A nanobody against a DUF4286 family protein

The target was a DUF4286 family protein from a Chloroflexota bacterium.

Target sequence: MATKKGNGLLMVYSDVAAEDDEEYNRWYNEEHIPERLSIPGVLNAARYEAVQGGPRYLACYELESAETWYSAAWQKWLDEPTEWSKRMSPSVIGTAYIRNLYTRIYPDILSEEIRTIRNVTRSSCGPDVSTRRDRRKI

Starting nanobody, numbered sequentially along the chain: QVQLVETGGGLVQPGGSLKLSCAASGSTSSLDAMGWYRQAPGKQRELVATMLSSGSIVSEDSVKGRFTISRDNAKNTVYLQMNSLKPEDTAVYYCNAQAFRGGFKRYWGQGTQVTVSS

Structure prediction before any mutation:
Amino acid sequence: MATKKGNGLLMVYSDVAAEDDEEYNRWYNEEHIPERLSIPGVLNAARYEAVQGGPRYLACYELESAETWYSAAWQKWLDEPTEWSKRMSPSVIGTAYIRNLYTRIYPDILSEEIRTIRNVTRSSCGPDVSTRRDRRKI
Amino acid sequence: QVQLVETGGGLVQPGGSLKLSCAASGSTSSLDAMGWYRQAPGKQRELVATMLSSGSIVSEDSVKGRFTISRDNAKNTVYLQMNSLKPEDTAVYYCNAQAFRGGFKRYWGQGTQVTVSS
């Protein structure tokens, strides 16, 4: 779980031909995921293989917001891909490729903050409040 | 294939306004986003504003309240209304379109120059 909560989610589903599978996974794990994690606003990334359904692979990126995709840093990688990425990107080599960008609708950041404040208030109203109360007032 | 043509750039005094247009032609039914990026001399190209097919707008904080993106779906055209222009808005403005289905693709226009100087 990321240490900083985000409001955006990018999901990239893919299939590749059997002869490309080994190199595709090496490219993704060794180069591409680290590249994406280097972009400001990418909070976490992980890859998954389907146990049911498809496409076979999913790359899941937790983002500060959907705006992270449109940032200059991300778009620069799209403008200037490595030679390996030019050959291995799922948009080039994929036999299936789905890319979905989402914004979180529940819980939202404000609702989570409100619930946290309420929980602290309820927890802090008893005799224990003086020993554990956060100095910040709501 | 998608072609993008920008118009509307020019020279304007600080505080002035311009409206940019970007007309898309070709296989436009697959586009998921259309918008604007800009590049000032010696700087990286940066997002200005983009409109997603859902109607959602993503824009850079420095232009919020001053620039408004809009779309005419019948004409496959996006507009950027730029108000309260400042010298730091001087750049080449590029139309950008993105298609996510059937493989990710990005399309760029040739750019239109916007110059803000007194």

Every structure here was modelled, and every binding outcome was predicted from those models rather than measured.

The first mutant combined G103A and R106L in the nanobody's CDR3 and was a poorer predicted binder than the starting design, with no reliable pose. G103 had only grazed target Y97, but R106 had hydrogen-bonded to target Q75, lain against L78 and formed a salt bridge with D79. Leucine offers neither charge nor side-chain hydrogen bonds, a plausible cost, although the edits were not separated.

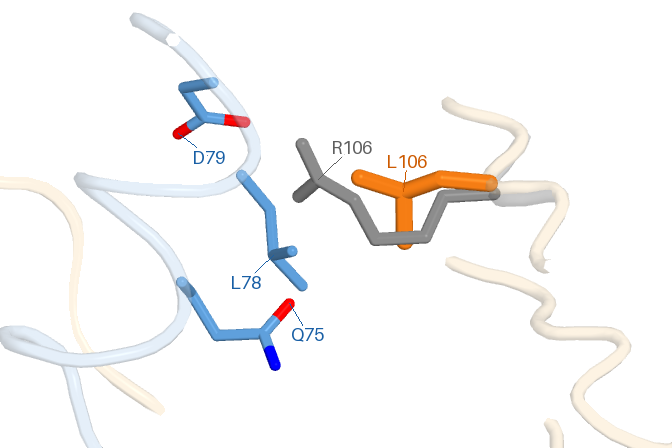
R106L overlaid on the earlier pose near target Q75, L78 and D79, with the old side chain gray, the new one orange and target residues blue. The close-ups each come from a single predicted structure, whose polar contacts are dashed; some don't hold up in repeat predictions, and the text doesn't count them.

V58T in CDR2, with F100Y and G103T in CDR3, gave a predicted loss. V58 had rested against target E67, and F100 against target W69 and R99. Each edit added a hydroxyl group, which is costly to bury without a partner, but the mutant could not be placed with confidence and the cause remained open.

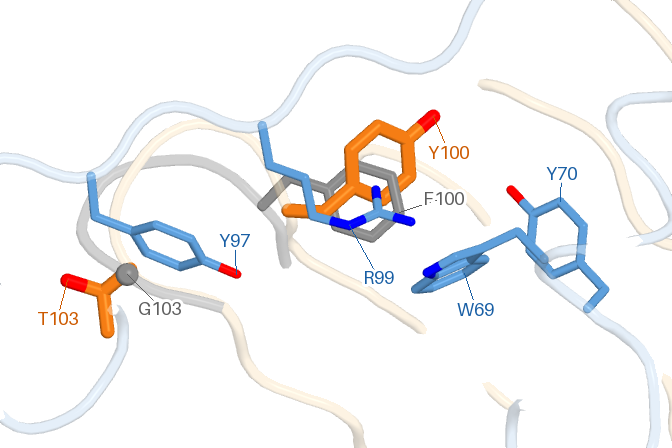
F100Y and G103T beside target W69, Y70, Y97 and R99.

The CDR3 pair G102R and G103E made a better predicted binder and became the incumbent. Both new side chains only brushed target Y97, with R102 also near target I98. The clearer changes were next door: the backbones of binder F100 and R101 gained hydrogen bonds to target R99, and R101 settled against I98, while framework R45 lost its salt bridge to target D79. Replacing flexible glycines may have steadied the loop.

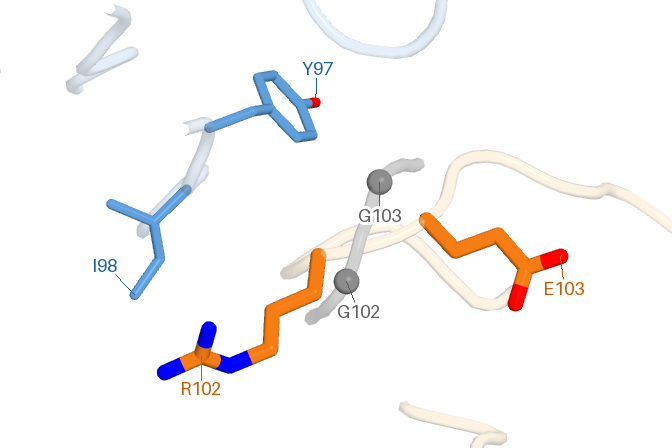
G102R and G103E near target Y97 and I98.

K105P, alone in CDR3, brought a predicted loss and left the pose uncertain. The lysine had made no lasting contact with the target, so lost contacts did not explain the result.

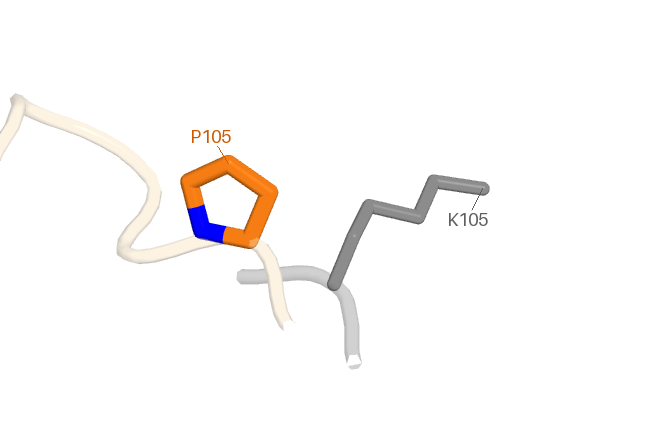
K105P, with no target residue close enough to be drawn.

The mutant carrying V58K, Q98L and R101F was a far poorer predicted binder, without a dependable pose. Binder Q98, in CDR3, had hydrogen-bonded to target W69 and Q75 while lying against Y70, and R101 had hydrogen-bonded to target N100. The replacements removed both polar side chains, and a lysine at 58, beside target E67, did not make up for them.

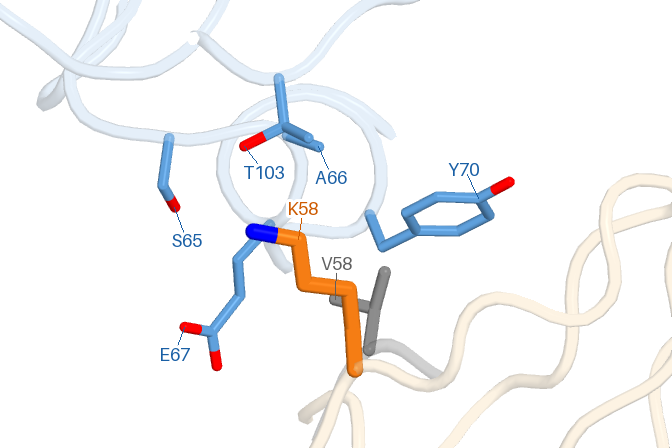
V58K overlaid on the earlier pose near target A66, E67 and Y70.

Together, F100R, F104M and R106P produced a predicted loss and a shifted pose. Binder F100 had lain against target R99 and L101, whereas arginine found no stable partner. F104 had covered target W69 and L78, while methionine scarcely reached L78. P106 touched target L78 and D79 but could not supply arginine's hydrogen bond or salt bridge. New hydrogen bonds from binder N96 to Q75 and W108 to D79 evidently did not compensate.

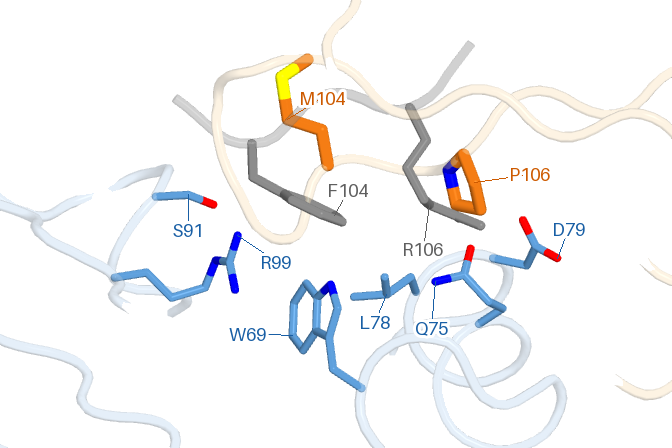
F104M and R106P among target W69, Q75, L78, D79 and R99.

Q98F by itself caused a large predicted loss, and no trustworthy pose emerged. The glutamine amide had linked target W69 and Q75 beside Y70. A phenyl ring is bulkier and cannot make those hydrogen bonds, suggesting that this site needed polarity, a close fit, or both.

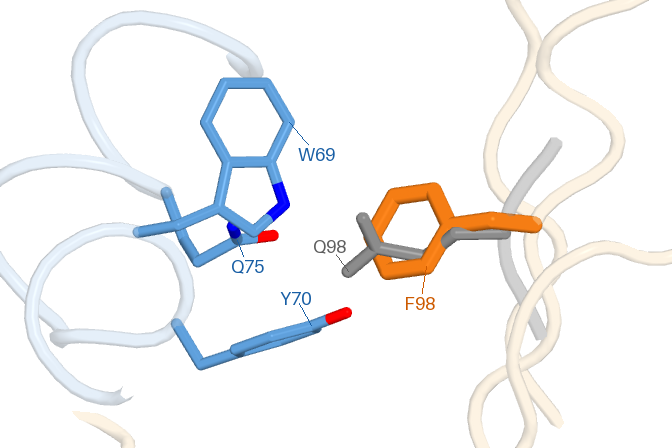
Q98F overlaid on the earlier pose near target W69, Y70 and Q75.

With F104P, the nanobody was a far poorer predicted binder and had no settled pose. Phenylalanine had covered the nonpolar side chains of target W69 and L78. Proline reaches less far and restricts the backbone, so it may have both uncovered that patch and distorted CDR3.

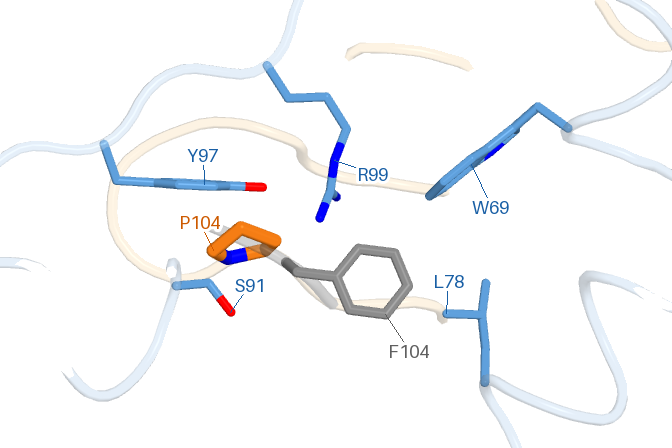
F104P overlaid on the earlier pose near target W69, L78 and R99.

A33F in CDR1, with R101D and R102Y in CDR3, led to a large predicted loss. The small A33 had sat at the edge of target Y70, where a ring might not fit. The other edits removed positive charges from the loop, along with binder R101's side-chain contact with target N100. With no credible pose, these effects could not be untangled.

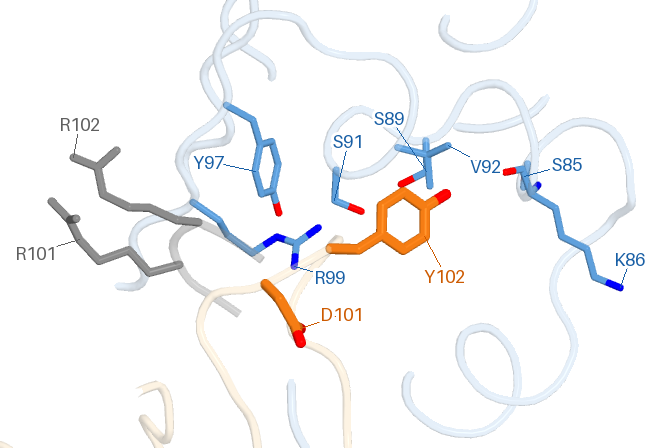
R101D and R102Y overlaid on the earlier pose near target S91, V92, Y97 and R99.

The combination of V58G, S59N and K105P was a far better predicted binder and became the incumbent. G58 and N59 barely reached target E67, and P105 made no sustained contact. The pose shifted, however: binder I57 came against E67, framework Y37 and R45 met target A72, and binder D61 no longer sat close to the like-charged E67. Binder F100 lost its hold on target R99. Removing the valine may have allowed the nanobody to reseat, but no edit was isolated as the cause. K105P, unfavorable alone, was carried forward in this company.

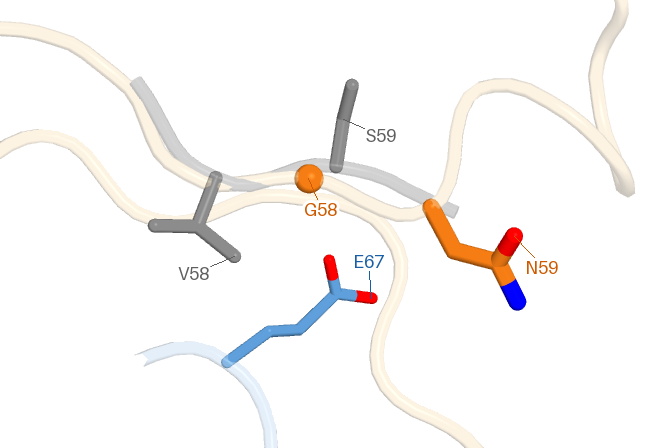
V58G and S59N near target E67, with the old binder overlaid on the new pose.

G58I, N59S and E103D together gave a large predicted loss. The new I58 pressed against target E67 and Y70, but the pose moved, binder I57 lost those same partners, and binder Q98 lost its hydrogen bond to target Q75. S59 and D103 made only glancing contacts. A branched side chain at 58 may have displaced a more useful neighbor.

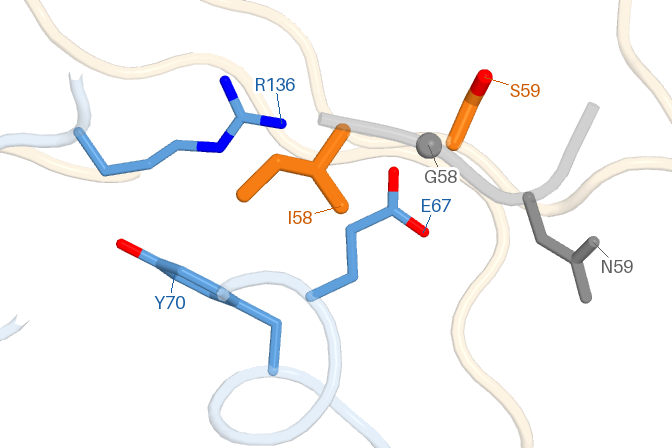
G58I and N59S near target E67 and Y70.

Pairing I57K with Q98I yielded a far poorer predicted binder whose position could not be established. I57, in CDR2, had fitted against target A66, E67 and Y70, and lysine put a charge on that packing surface. Isoleucine at 98 could not hydrogen-bond to target Q75. Either edit might have been enough.

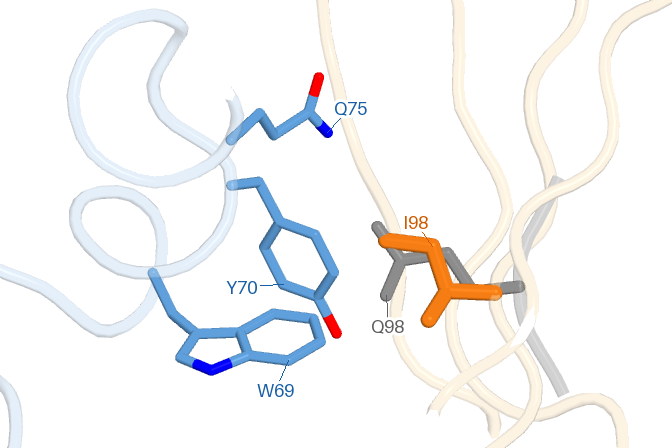
Q98I beside target W69, Y70 and Q75.

The single edit F104L delivered a predicted gain and was kept in the new incumbent. In the preceding pose, phenylalanine had rested only on target R99, whereas leucine reached W69 and L78 as well. Binder F100 also came against target W69, R99 and L101, although R106 lost a hydrogen bond to the backbone of target L78. The smaller hydrophobic side chain apparently let positions 100 and 104 share this surface.

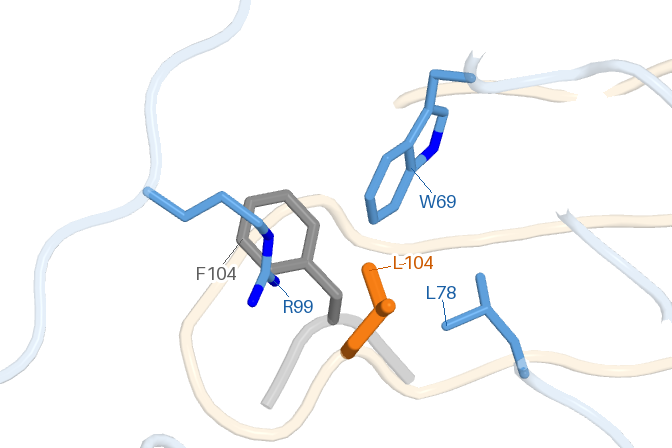
F104L among target W69, L78 and R99.

A33M with L104I resulted in a large predicted loss and no reliable pose. A33 had nestled against target Y70, and methionine may have crowded it. Isoleucine matches leucine in size but branches nearer the backbone, so it may have fitted target W69, L78 and R99 less well. Neither edit was tested alone.

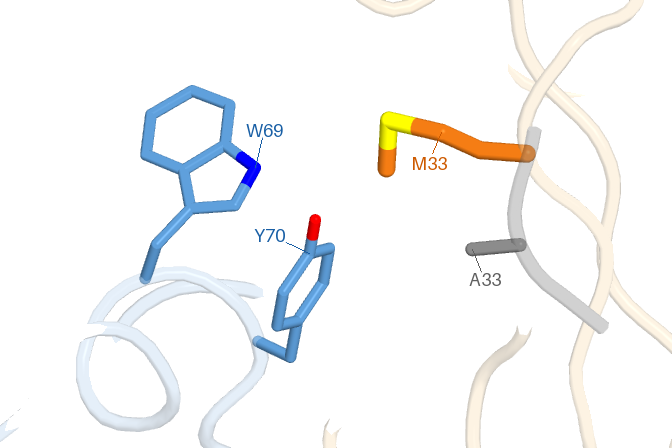
A33M beside target W69 and Y70.

R106H made a far poorer predicted binder. Histidine still lay against target L78 and hydrogen-bonded to D79, but the salt bridge and the hydrogen bonds to Q75 disappeared. Binder A33, R101 and R102 also lost contacts, while F100 gained some. The shorter, mostly neutral side chain apparently could not span Q75 and D79 as arginine had.

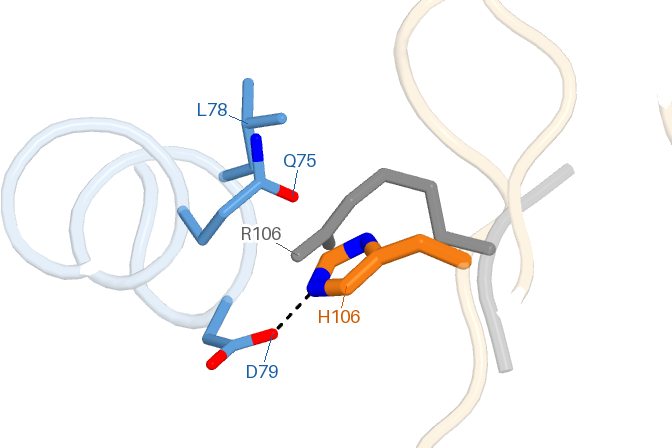
R106H near target Q75, L78 and D79.

The best design overall carried V58G, S59N, G102R, G103E, F104L and K105P. It was a far better predicted binder than the start, with a confidently modelled interface.

Final nanobody: QVQLVETGGGLVQPGGSLKLSCAASGSTSSLDAMGWYRQAPGKQRELVATMLSSGSIGNEDSVKGRFTISRDNAKNTVYLQMNSLKPEDTAVYYCNAQAFRRELPRYWGQGTQVTVSS

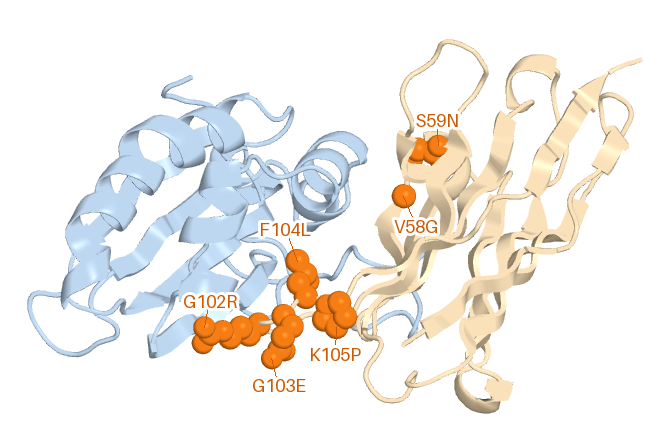
The whole final complex, with the target pale blue, the binder pale orange and side chains that differ from the start as orange spheres.

The predictions favored a binder that surrounded target Y70 with A33, Y37, L47, T50, L52, I57 and Q98. They preferred glutamine at 98, hydrogen-bonded to target Q75, and a long, positive arginine at 106, spanning Q75 and D79. Beside target W69 and R99 they favored hydrophobic side chains, phenylalanine at 100 and leucine at 104, with shape mattering as well as oiliness. Binder R101 and R102 extended the interface through hydrogen bonds, R101 by its backbone to target R99 and R102 to the backbone of target S91 and G94.

The clearest changes to avoid were phenylalanine at 98, proline at 104 and histidine at 106, each a large predicted loss on its own. Less certainly, because the edits came in groups, the predictions favored a small residue at 33, a hydrophobic one at 57 and glycine at 58, and disfavored other nonpolar replacements at 98. Proline at 105 was favored only alongside the CDR2 edits at 58 and 59.